# Reading a Helical Interface: Mutations on a Minibinder

The target is a plasmid stabilization protein from Hyphomicrobiales, possibly one domain of a longer chain.

Target sequence: MPYELFYSAKALSDLEAILNHVALDSPRQARRWVAAIERRCALLCEFPELGVERSDVSPGLRIFPYRRAVIAYRIQMTRVRIVRVFYGGQDYSVLMEI

The surface in question joins three kinds of structure. A helix offers Arg39, Arg40, Leu43 and Glu46; loops offer Phe47, Glu49, Leu50, Val52 and Arg67; strands offer Phe64 and Pro65. Greasy patches therefore sit beside charges of both signs.

The binder is an 89-residue minibinder. Its second helix supplies most of the interface, and its third helix supplies the rest.

Starting design: MEEVEEKFEELKEKAERKARELEEASPEERNEKLEDFLLAFADVLKQIKEYFSEEELKEFPRKQSKATTAEEKIALLEELEEVFLKNLQ

Co-folded model of the target and the binder:
Amino acid sequence: MPYELFYSAKALSDLEAILNHVALDSPRQARRWVAAIERRCALLCEFPELGVERSDVSPGLRIFPYRRAVIAYRIQMTRVRIVRVFYGGQDYSVLMEI
Amino acid sequence: MEEVEEKFEELKEKAERKARELEEASPEERNEKLEDFLLAFADVLKQIKEYFSEEELKEFPRKQSKATTAEEKIALLEELEEVFLKNLQ
Repeated sequence: MPYELFYSAKALSDLEAILNHVALDSPRQARRWVAAIERRCALLCEFPELGVERSDVSPGLRIFPYRRAVIAYRIQMTRVRIVRVFYGGQDYSVLMEI
Repeated sequence: MEEVEEKFEELKEKAERKARELEEASPEERNEKLEDFLLAFADVLKQIKEYFSEEELKEFPRKQSKATTAEEKIALLEELEEVFLKNLQ
């Protein structure tokens, strides 16, 4: 049974910031980037344990890379909860709360 | 069926190549190569999922998430192949 997908408020804010940063003059590129992120999140709902475990950064944290972005998520019961989306090679280990 | 096995072999070989490329990746390439491998591994799982139990489909992503070297990832793909061929009969 597929997992339910949820985005945290911070993850939505991260996505908005990335769109403003990387797709300023190209709505087509912005749409493609969003679609690609959505496809990765759907994949994680199909195979929630696919992402790399990073419990060393924060308990239960998993990551899945997309280009220069990193999708940070947790598995909560039957949910895949997207907690952050980092971009630009940011050191997410510093940016995550432990 | 032969078509299923040929497609599986193609996808498995691609995932093995991506595992080797990931191990050899520079720090700046690492995220891209990791993405490439994870997608290739997922493609293998999607190809064979109808031949696997729910428990088996849960087990292999879990094992992959803990594999760190190309050798470990390739060994896991070999284990997955053994299960697939056994289930295919």

All structures and binding outcomes here are computed predictions, not laboratory measurements. Each trial mutates the working design, which is the best one so far, and is compared with it.

## 1. Binder positions 35 and 46

Problem: The mutations are E35G and K46L, both on the binder's second helix. Glu35 forms a salt bridge with the target's Arg40, packs on Pro65 and Tyr66, and hydrogen-bonds to the backbone of Arg67. Lys46 packs on the target's Phe47. Describe the change in predicted affinity resulting from the pair.

Solution: Predicted affinity rises, and both mutations enter the working design. Gly35 keeps only faint contact with the target's Phe64 and Pro65, while Leu46 packs on Leu43 as well as Phe47. A likely reason is that a nonpolar leucine suits those two nonpolar neighbours better than a charged lysine. The trial doesn't separate the two mutations.

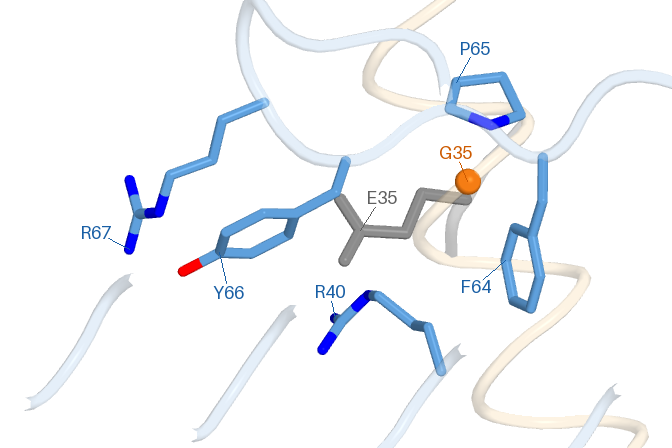
Close-up of E35G, with the old side chain gray, the new one orange, and the target's Arg40, Phe64, Pro65, Tyr66 and Arg67 blue. Here and below, any dashes link polar atoms that lie close in one sampled model; the text goes by what most predictions agree on, which may be fewer bonds.

## 2. Binder positions 31 and 61

Problem: The mutations are N31L, on the second helix, and P61T, on the third. Asn31 packs on the target's Pro65; Pro61 packs on its Phe47 and Glu49. Would this pair help or hurt the interaction with the target?

Solution: Hurt, and by a large predicted margin, so the working design stays as it is. Leu31 still packs on Pro65. Thr61 keeps Glu49 but exchanges Phe47 for Leu50. These modest changes don't explain so large a drop, and the blame can't be assigned to either mutation.

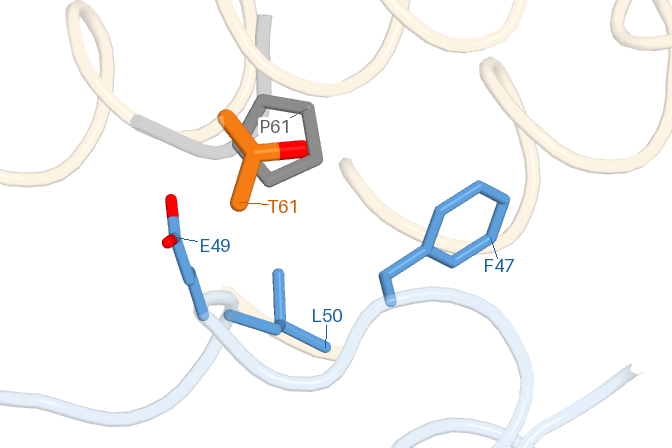
Close-up of P61T beside the target's Phe47, Glu49 and Leu50.

## 3. Binder positions 42 and 62

Problem: The mutations are A42K and R62E. Ala42, on the second helix, packs on the target's Leu43 and Leu50. Arg62, on the third, packs on the target's Glu49 and forms a salt bridge with it. Does the pair strengthen how the binder holds onto the target?

Solution: No, predicted binding gets much weaker, and neither mutation is kept. The model finds no reliable placement for either new side chain. One plausible reason is charge: Glu62 cannot pair with the target's Glu49 as arginine does, since both are negative.

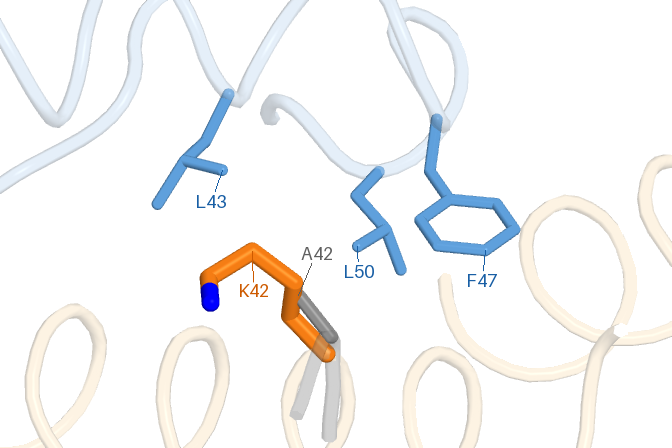
Close-up of A42K beside the target's Leu43, Phe47 and Leu50.

## 4. Binder positions 31 and 38

Problem: The mutations are N31A and L38Y, both on the second helix. Asn31 packs on the target's Pro65, and Leu38 packs on its Phe64. Describe the change in predicted affinity resulting from the pair.

Solution: Predicted affinity falls steeply, and the working design is unchanged. Neither Ala31 nor Tyr38 is placed with confidence, so there are no new contacts to interpret. Tyrosine is bulkier and more polar than leucine, which may suit this spot poorly, but the alanine changes at the same time.

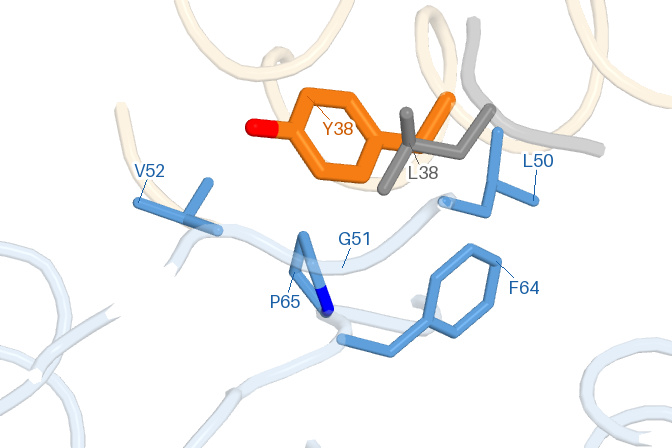
Close-up of L38Y beside the target's Leu50, Gly51, Val52, Phe64 and Pro65.

## 5. Binder positions 5 and 31

Problem: The mutations are E5L, on the first helix, and N31E, on the second. Glu5 has no lasting contact with the target, while Asn31 packs on the target's Pro65. Would this pair help or hurt the interaction with the target?

Solution: Neither, really: predicted binding is about the same, and the working design carries on without them. Leu5 still touches nothing on the target. Glu31 keeps Pro65 and adds a hydrogen bond to the target's Tyr92, but the binder's Leu34 loses its own contact with Pro65. The gain and the loss may roughly cancel.

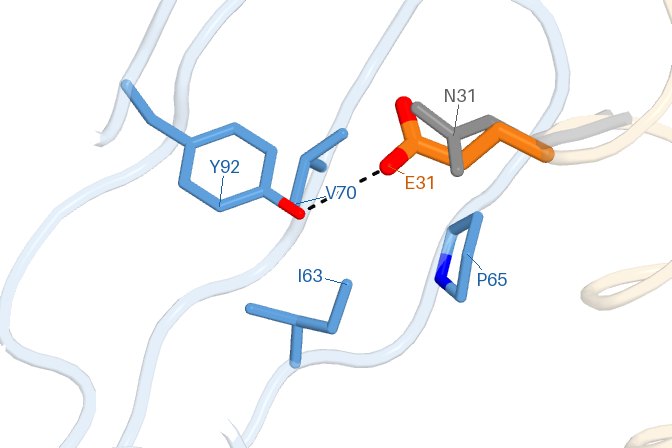
Close-up of N31E beside the target's Ile63, Pro65, Val70 and Tyr92.

## 6. Binder positions 46 and 49

Problem: The mutations are L46V and K49Y, near the end of the second helix. Leu46 packs on the target's Leu43 and Phe47. Lys49 forms a salt bridge with the target's Glu46. Does the pair strengthen how the binder holds onto the target?

Solution: No, predicted binding gets far weaker, and both mutations are dropped. Val46 makes only slight contact with Leu43 and Phe47, Tyr49 has no stable contact, and the binder's Ala42 loses the target's Leu50. The likely reason is that valine is shorter than leucine and tyrosine cannot replace lysine's positive charge opposite Glu46.

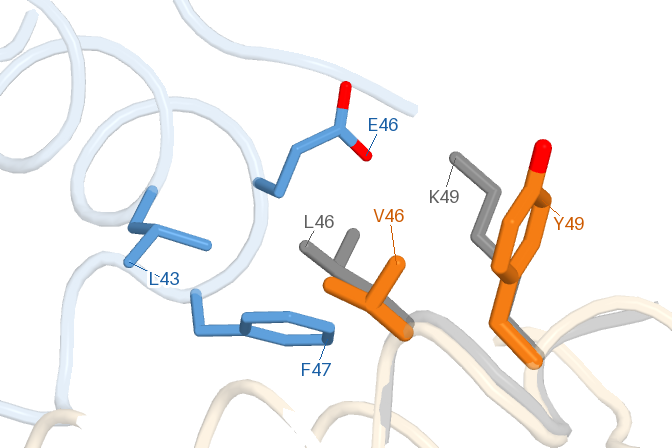
Close-up of L46V and K49Y beside the target's Leu43, Glu46 and Phe47.

## 7. Binder positions 31 and 39

Problem: The mutations are N31L and L39R, on the second helix. Asn31 packs on the target's Pro65, and the binder's Leu39 packs on the target's Arg39. Describe the change in predicted affinity resulting from the pair.

Solution: Predicted affinity falls by a large amount, and the working design stays put. Leu31 still packs on Pro65. The binder's new Arg39 packs on the target's Arg40 but lies close to two positive charges, the target's Arg39 and Arg40. The binder's Asp43 also loses its salt bridge with the target's Arg39. Repulsion between like charges is a probable cause.

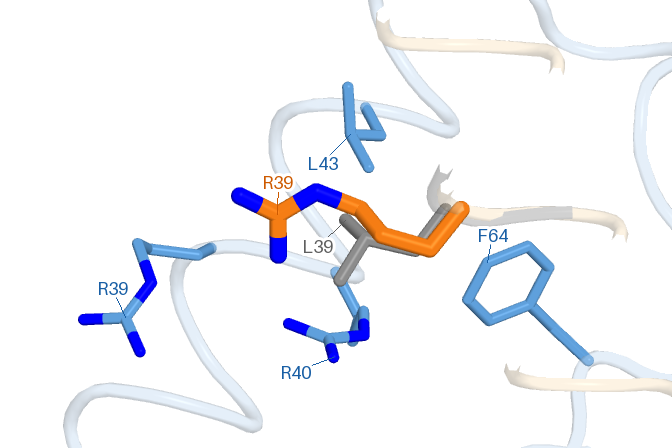
Close-up of L39R beside the target's Arg39, Arg40, Leu43 and Phe64.

## 8. Binder positions 38 and 62

Problem: The mutations are L38F and R62E. Leu38 packs on the target's Phe64. The binder's Arg62 packs on the target's Glu49 and forms a salt bridge with it. Would this pair help or hurt the interaction with the target?

Solution: Hurt, badly, in the prediction; neither mutation is carried forward. Phe38 actually touches more, reaching the target's Val52, Phe64 and Pro65. Glu62 loses Glu49 and pairs with the target's own Arg62, yet sits near the like charge of the target's Glu53. That repulsion may contribute, though Phe38 is not cleared.

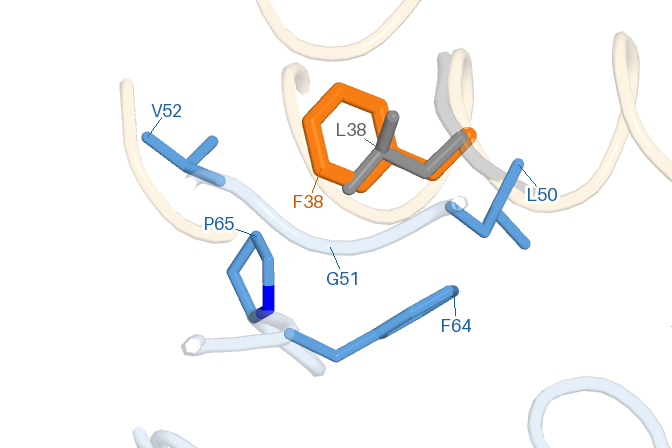
Close-up of L38F beside the target's Leu50, Gly51, Val52, Phe64 and Pro65.

## 9. Binder positions 34 and 38

Problem: The mutations are L34I and L38K, on the second helix. Leu34 packs on the target's Val52 and Pro65, and Leu38 on its Phe64. Does the pair strengthen how the binder holds onto the target?

Solution: No, predicted binding becomes far weaker, and the working design is kept. Ile34 retains Pro65 but not Val52. Lys38 packs on the target's Leu50, Gly51 and Phe64 and hydrogen-bonds to the backbone of Leu50. Even so, a charged lysine is probably a poor match for such a nonpolar patch.

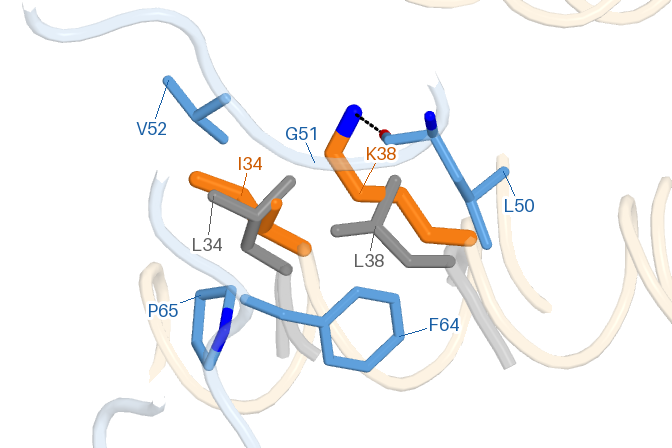
Close-up of L38K and L34I beside the target's Leu50, Gly51, Val52, Phe64 and Pro65.

## 10. Binder positions 45 and 62

Problem: The mutations are L45W, on the second helix, and R62Y, on the third. Leu45 packs on the target's Phe47. Arg62 packs on the target's Glu49 and forms a salt bridge with it. Describe the change in predicted affinity resulting from the pair.

Solution: Predicted affinity drops sharply, and both mutations are set aside. Trp45 still packs on Phe47, but the binder's Leu46 loses both Leu43 and Phe47, and Tyr62 finds no stable partner. Tyrosine carries no positive charge to pair with Glu49, which is a likely part of the loss.

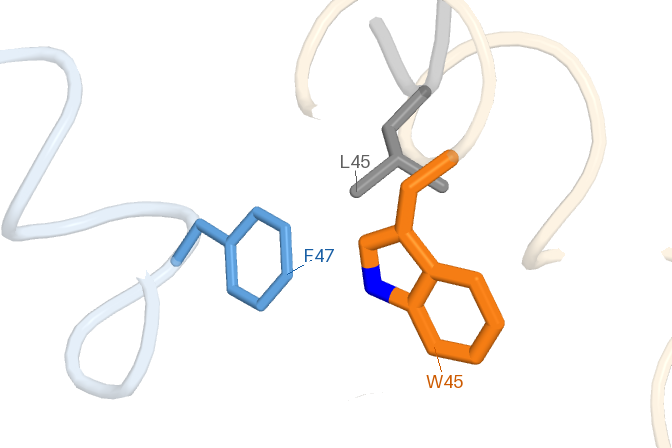
Close-up of L45W beside the target's Phe47.

## 11. Binder positions 39 and 43

Problem: The mutations are L39F and D43E, on the second helix. The binder's Leu39 packs on the target's Arg39, and Asp43 forms a salt bridge with that same arginine. Would this pair help or hurt the interaction with the target?

Solution: Help: predicted binding improves, and both mutations join the working design. Phe39 packs on the target's Arg39, Arg40 and Leu43, while Glu43 preserves the salt bridge. The larger aromatic ring probably covers more of this surface than leucine did, although the glutamate's share is unknown.

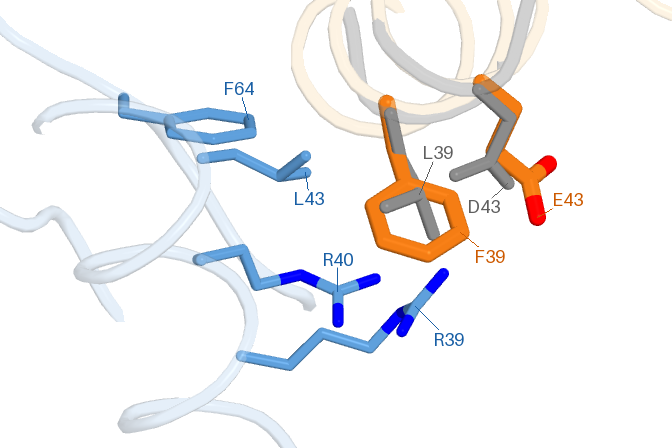
Close-up of L39F and D43E beside the target's Arg39, Arg40, Leu43 and Phe64.

## 12. Binder positions 39 and 45

Problem: The mutations are F39Y and L45F, on the second helix. Phe39 packs on the target's Arg39, Arg40 and Leu43; Leu45 packs on its Phe47. Does the pair strengthen how the binder holds onto the target?

Solution: No, predicted binding gets much weaker, and the working design keeps Phe39 and Leu45. Both new residues hold the same contacts as the old ones. The binder's Ala42 merely shifts from the target's Leu50 to Phe47. The contacts leave this large loss unexplained.

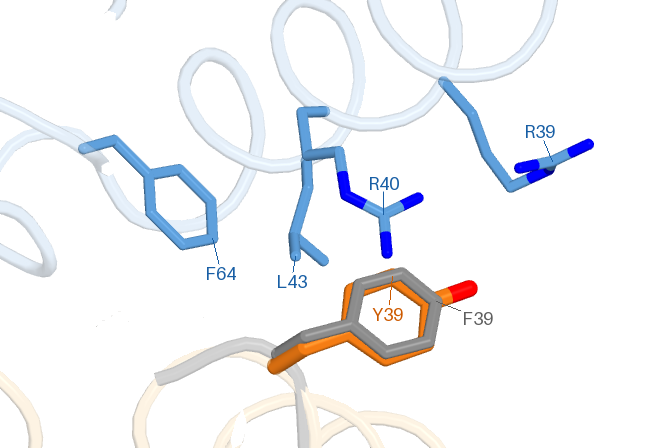
Close-up of F39Y beside the target's Arg39, Arg40, Leu43 and Phe64.

## 13. Binder positions 31 and 39

Problem: The mutations are N31Q and F39G, on the second helix. Asn31 packs on the target's Pro65, and Phe39 on its Arg39, Arg40 and Leu43. Describe the change in predicted affinity resulting from the pair.

Solution: Predicted affinity falls, clearly though not drastically, and the mutations are not kept. Gln31 packs on the target's Pro65 and Val70. Gly39 only grazes Arg40, and the binder's Leu34 and Ala42 lose Val52 and Leu50. Glycine has no side chain to replace the phenylalanine ring, which likely accounts for some of the loss.

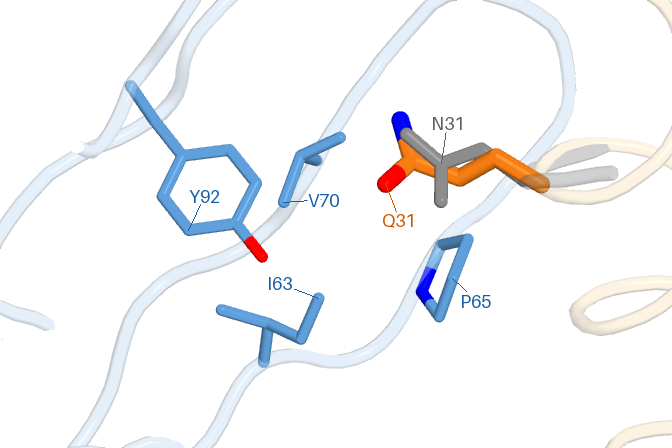
Close-up of N31Q beside the target's Ile63, Pro65, Val70 and Tyr92.

## 14. Binder positions 42 and 64

Problem: The mutations are A42L, on the second helix, and Q64M, on the third. Ala42 packs on the target's Leu43 and Leu50, while Gln64 has only marginal contact with Leu50. Would this pair help or hurt the interaction with the target?

Solution: Hurt, with a large predicted loss, so the working design stands. Leu42 packs on the target's Leu43, Phe47 and Leu50, and Met64 has no lasting contact. Meanwhile the binder's Phe39 loses the target's Arg39 and Leu43. The bulkier Leu42 may disturb its neighbours, though Met64 could also matter.

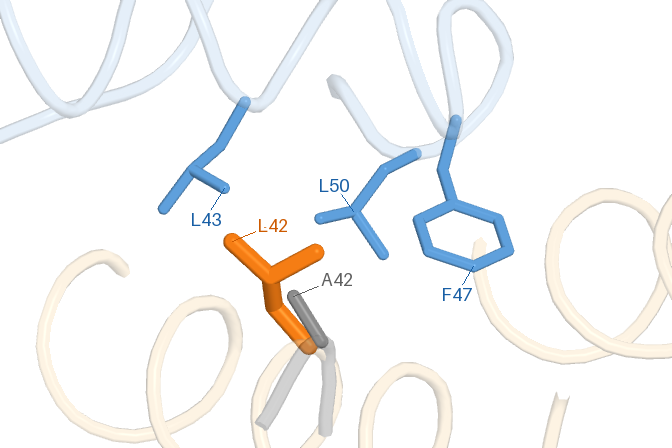
Close-up of A42L beside the target's Leu43, Phe47 and Leu50.

## 15. Binder positions 31 and 42

Problem: The mutations are N31L and A42G, on the second helix. Asn31 packs on the target's Pro65; Ala42 packs on its Leu43 and Leu50. Does the pair strengthen how the binder holds onto the target?

Solution: Yes, it strengthens predicted binding, and both mutations enter the working design. Leu31 stays on Pro65, and Gly42 touches its surroundings only lightly. Elsewhere on the binder, Phe39 gains the target's Phe64, Phe41 gains Leu50 and Leu57 gains Phe47, while Leu34 loses Pro65. The tiny glycine may let these larger neighbours settle in.

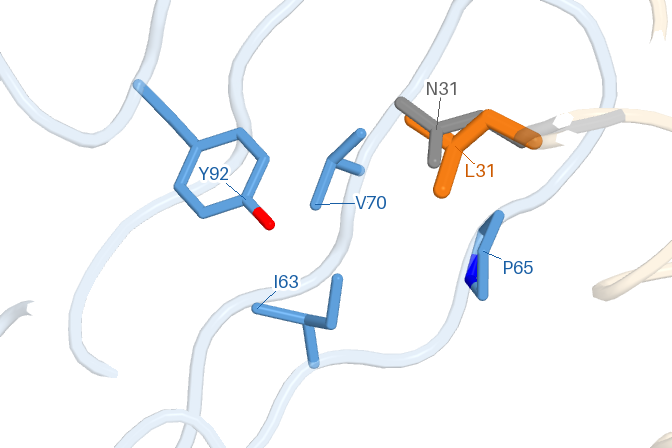
Close-up of N31L beside the target's Ile63, Pro65, Val70 and Tyr92.

## 16. Binder positions 34 and 42

Problem: The mutations are L34W and G42F, on the second helix. Leu34 packs on the target's Val52, and Gly42 lightly touches its Leu43, Phe47 and Leu50. Describe the change in predicted affinity resulting from the pair.

Solution: Predicted affinity falls heavily, and neither mutation is adopted. The model places neither aromatic side chain reliably. Both are much larger than the residues they replace, so crowding is a reasonable suspicion, but no contacts are available to confirm it.

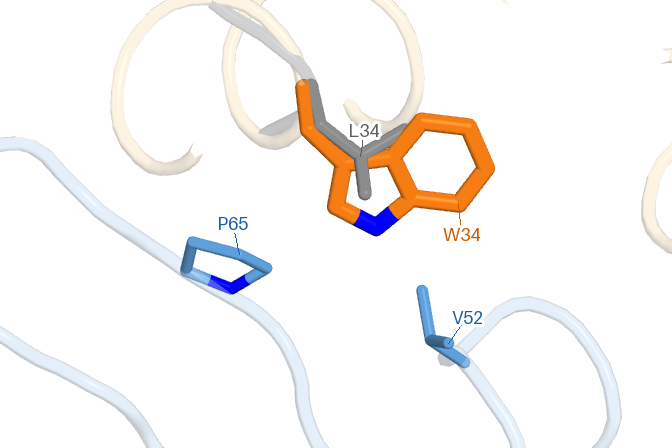
Close-up of L34W, laid onto the earlier design's pose, beside the target's Val52 and Pro65.

## The design that comes out ahead

The best design is the one from trial 15. It carries E35G, K46L, L39F, D43E, N31L and A42G, and its predicted binding is far better than the start's.

Final design: MEEVEEKFEELKEKAERKARELEEASPEERLEKLGDFLFAFGEVLLQIKEYFSEEELKEFPRKQSKATTAEEKIALLEELEEVFLKNLQ

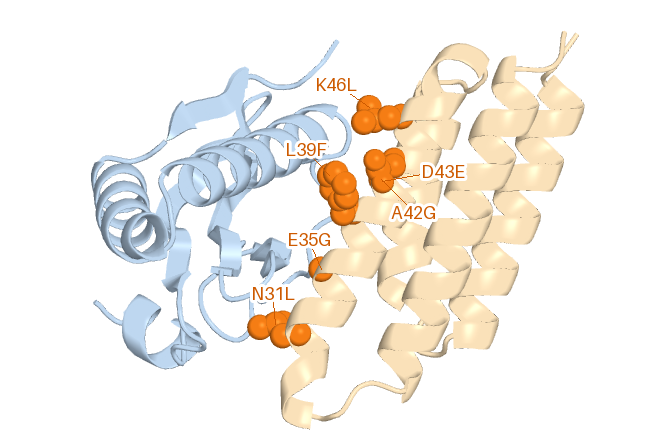
The whole final complex, with the target pale blue, the binder pale orange, and the side chains that differ from the start shown as orange spheres.

## What this target wants from a binder

The predictions favor a second helix with a nonpolar face. Leu34 and Leu38 meet the target's Val52 and Phe64, and every replacement tried at either position comes with a large loss, always alongside another mutation. Leu45 and Leu46 cover Phe47, with Leu46 also reaching Leu43. Keeping leucine at all four is the safer choice.

At binder position 39, phenylalanine is the favored residue, lying across Arg40, Leu43 and Phe64. Arginine, tyrosine and glycine all appear in weaker designs; for arginine, the target's own positive charges offer a ready explanation. Position 42 seems to want very little side chain: glycine appears in the best design, while lysine, leucine and phenylalanine accompany large losses.

Charges matter at the edges. Lys49 faces the target's Glu46, and Arg62 faces Glu49, so a positive side chain fits both places. Glutamate or tyrosine at position 62 goes with large losses each time. Pro61, beside Phe47 and Glu49, is also best left alone on the little evidence available.

Position 31 is more forgiving. Leucine there serves the best design but also appears in two much weaker ones, so its effect seems to depend on its companions. Because mutations were paired throughout, these lessons are leanings, and single mutations would test them best.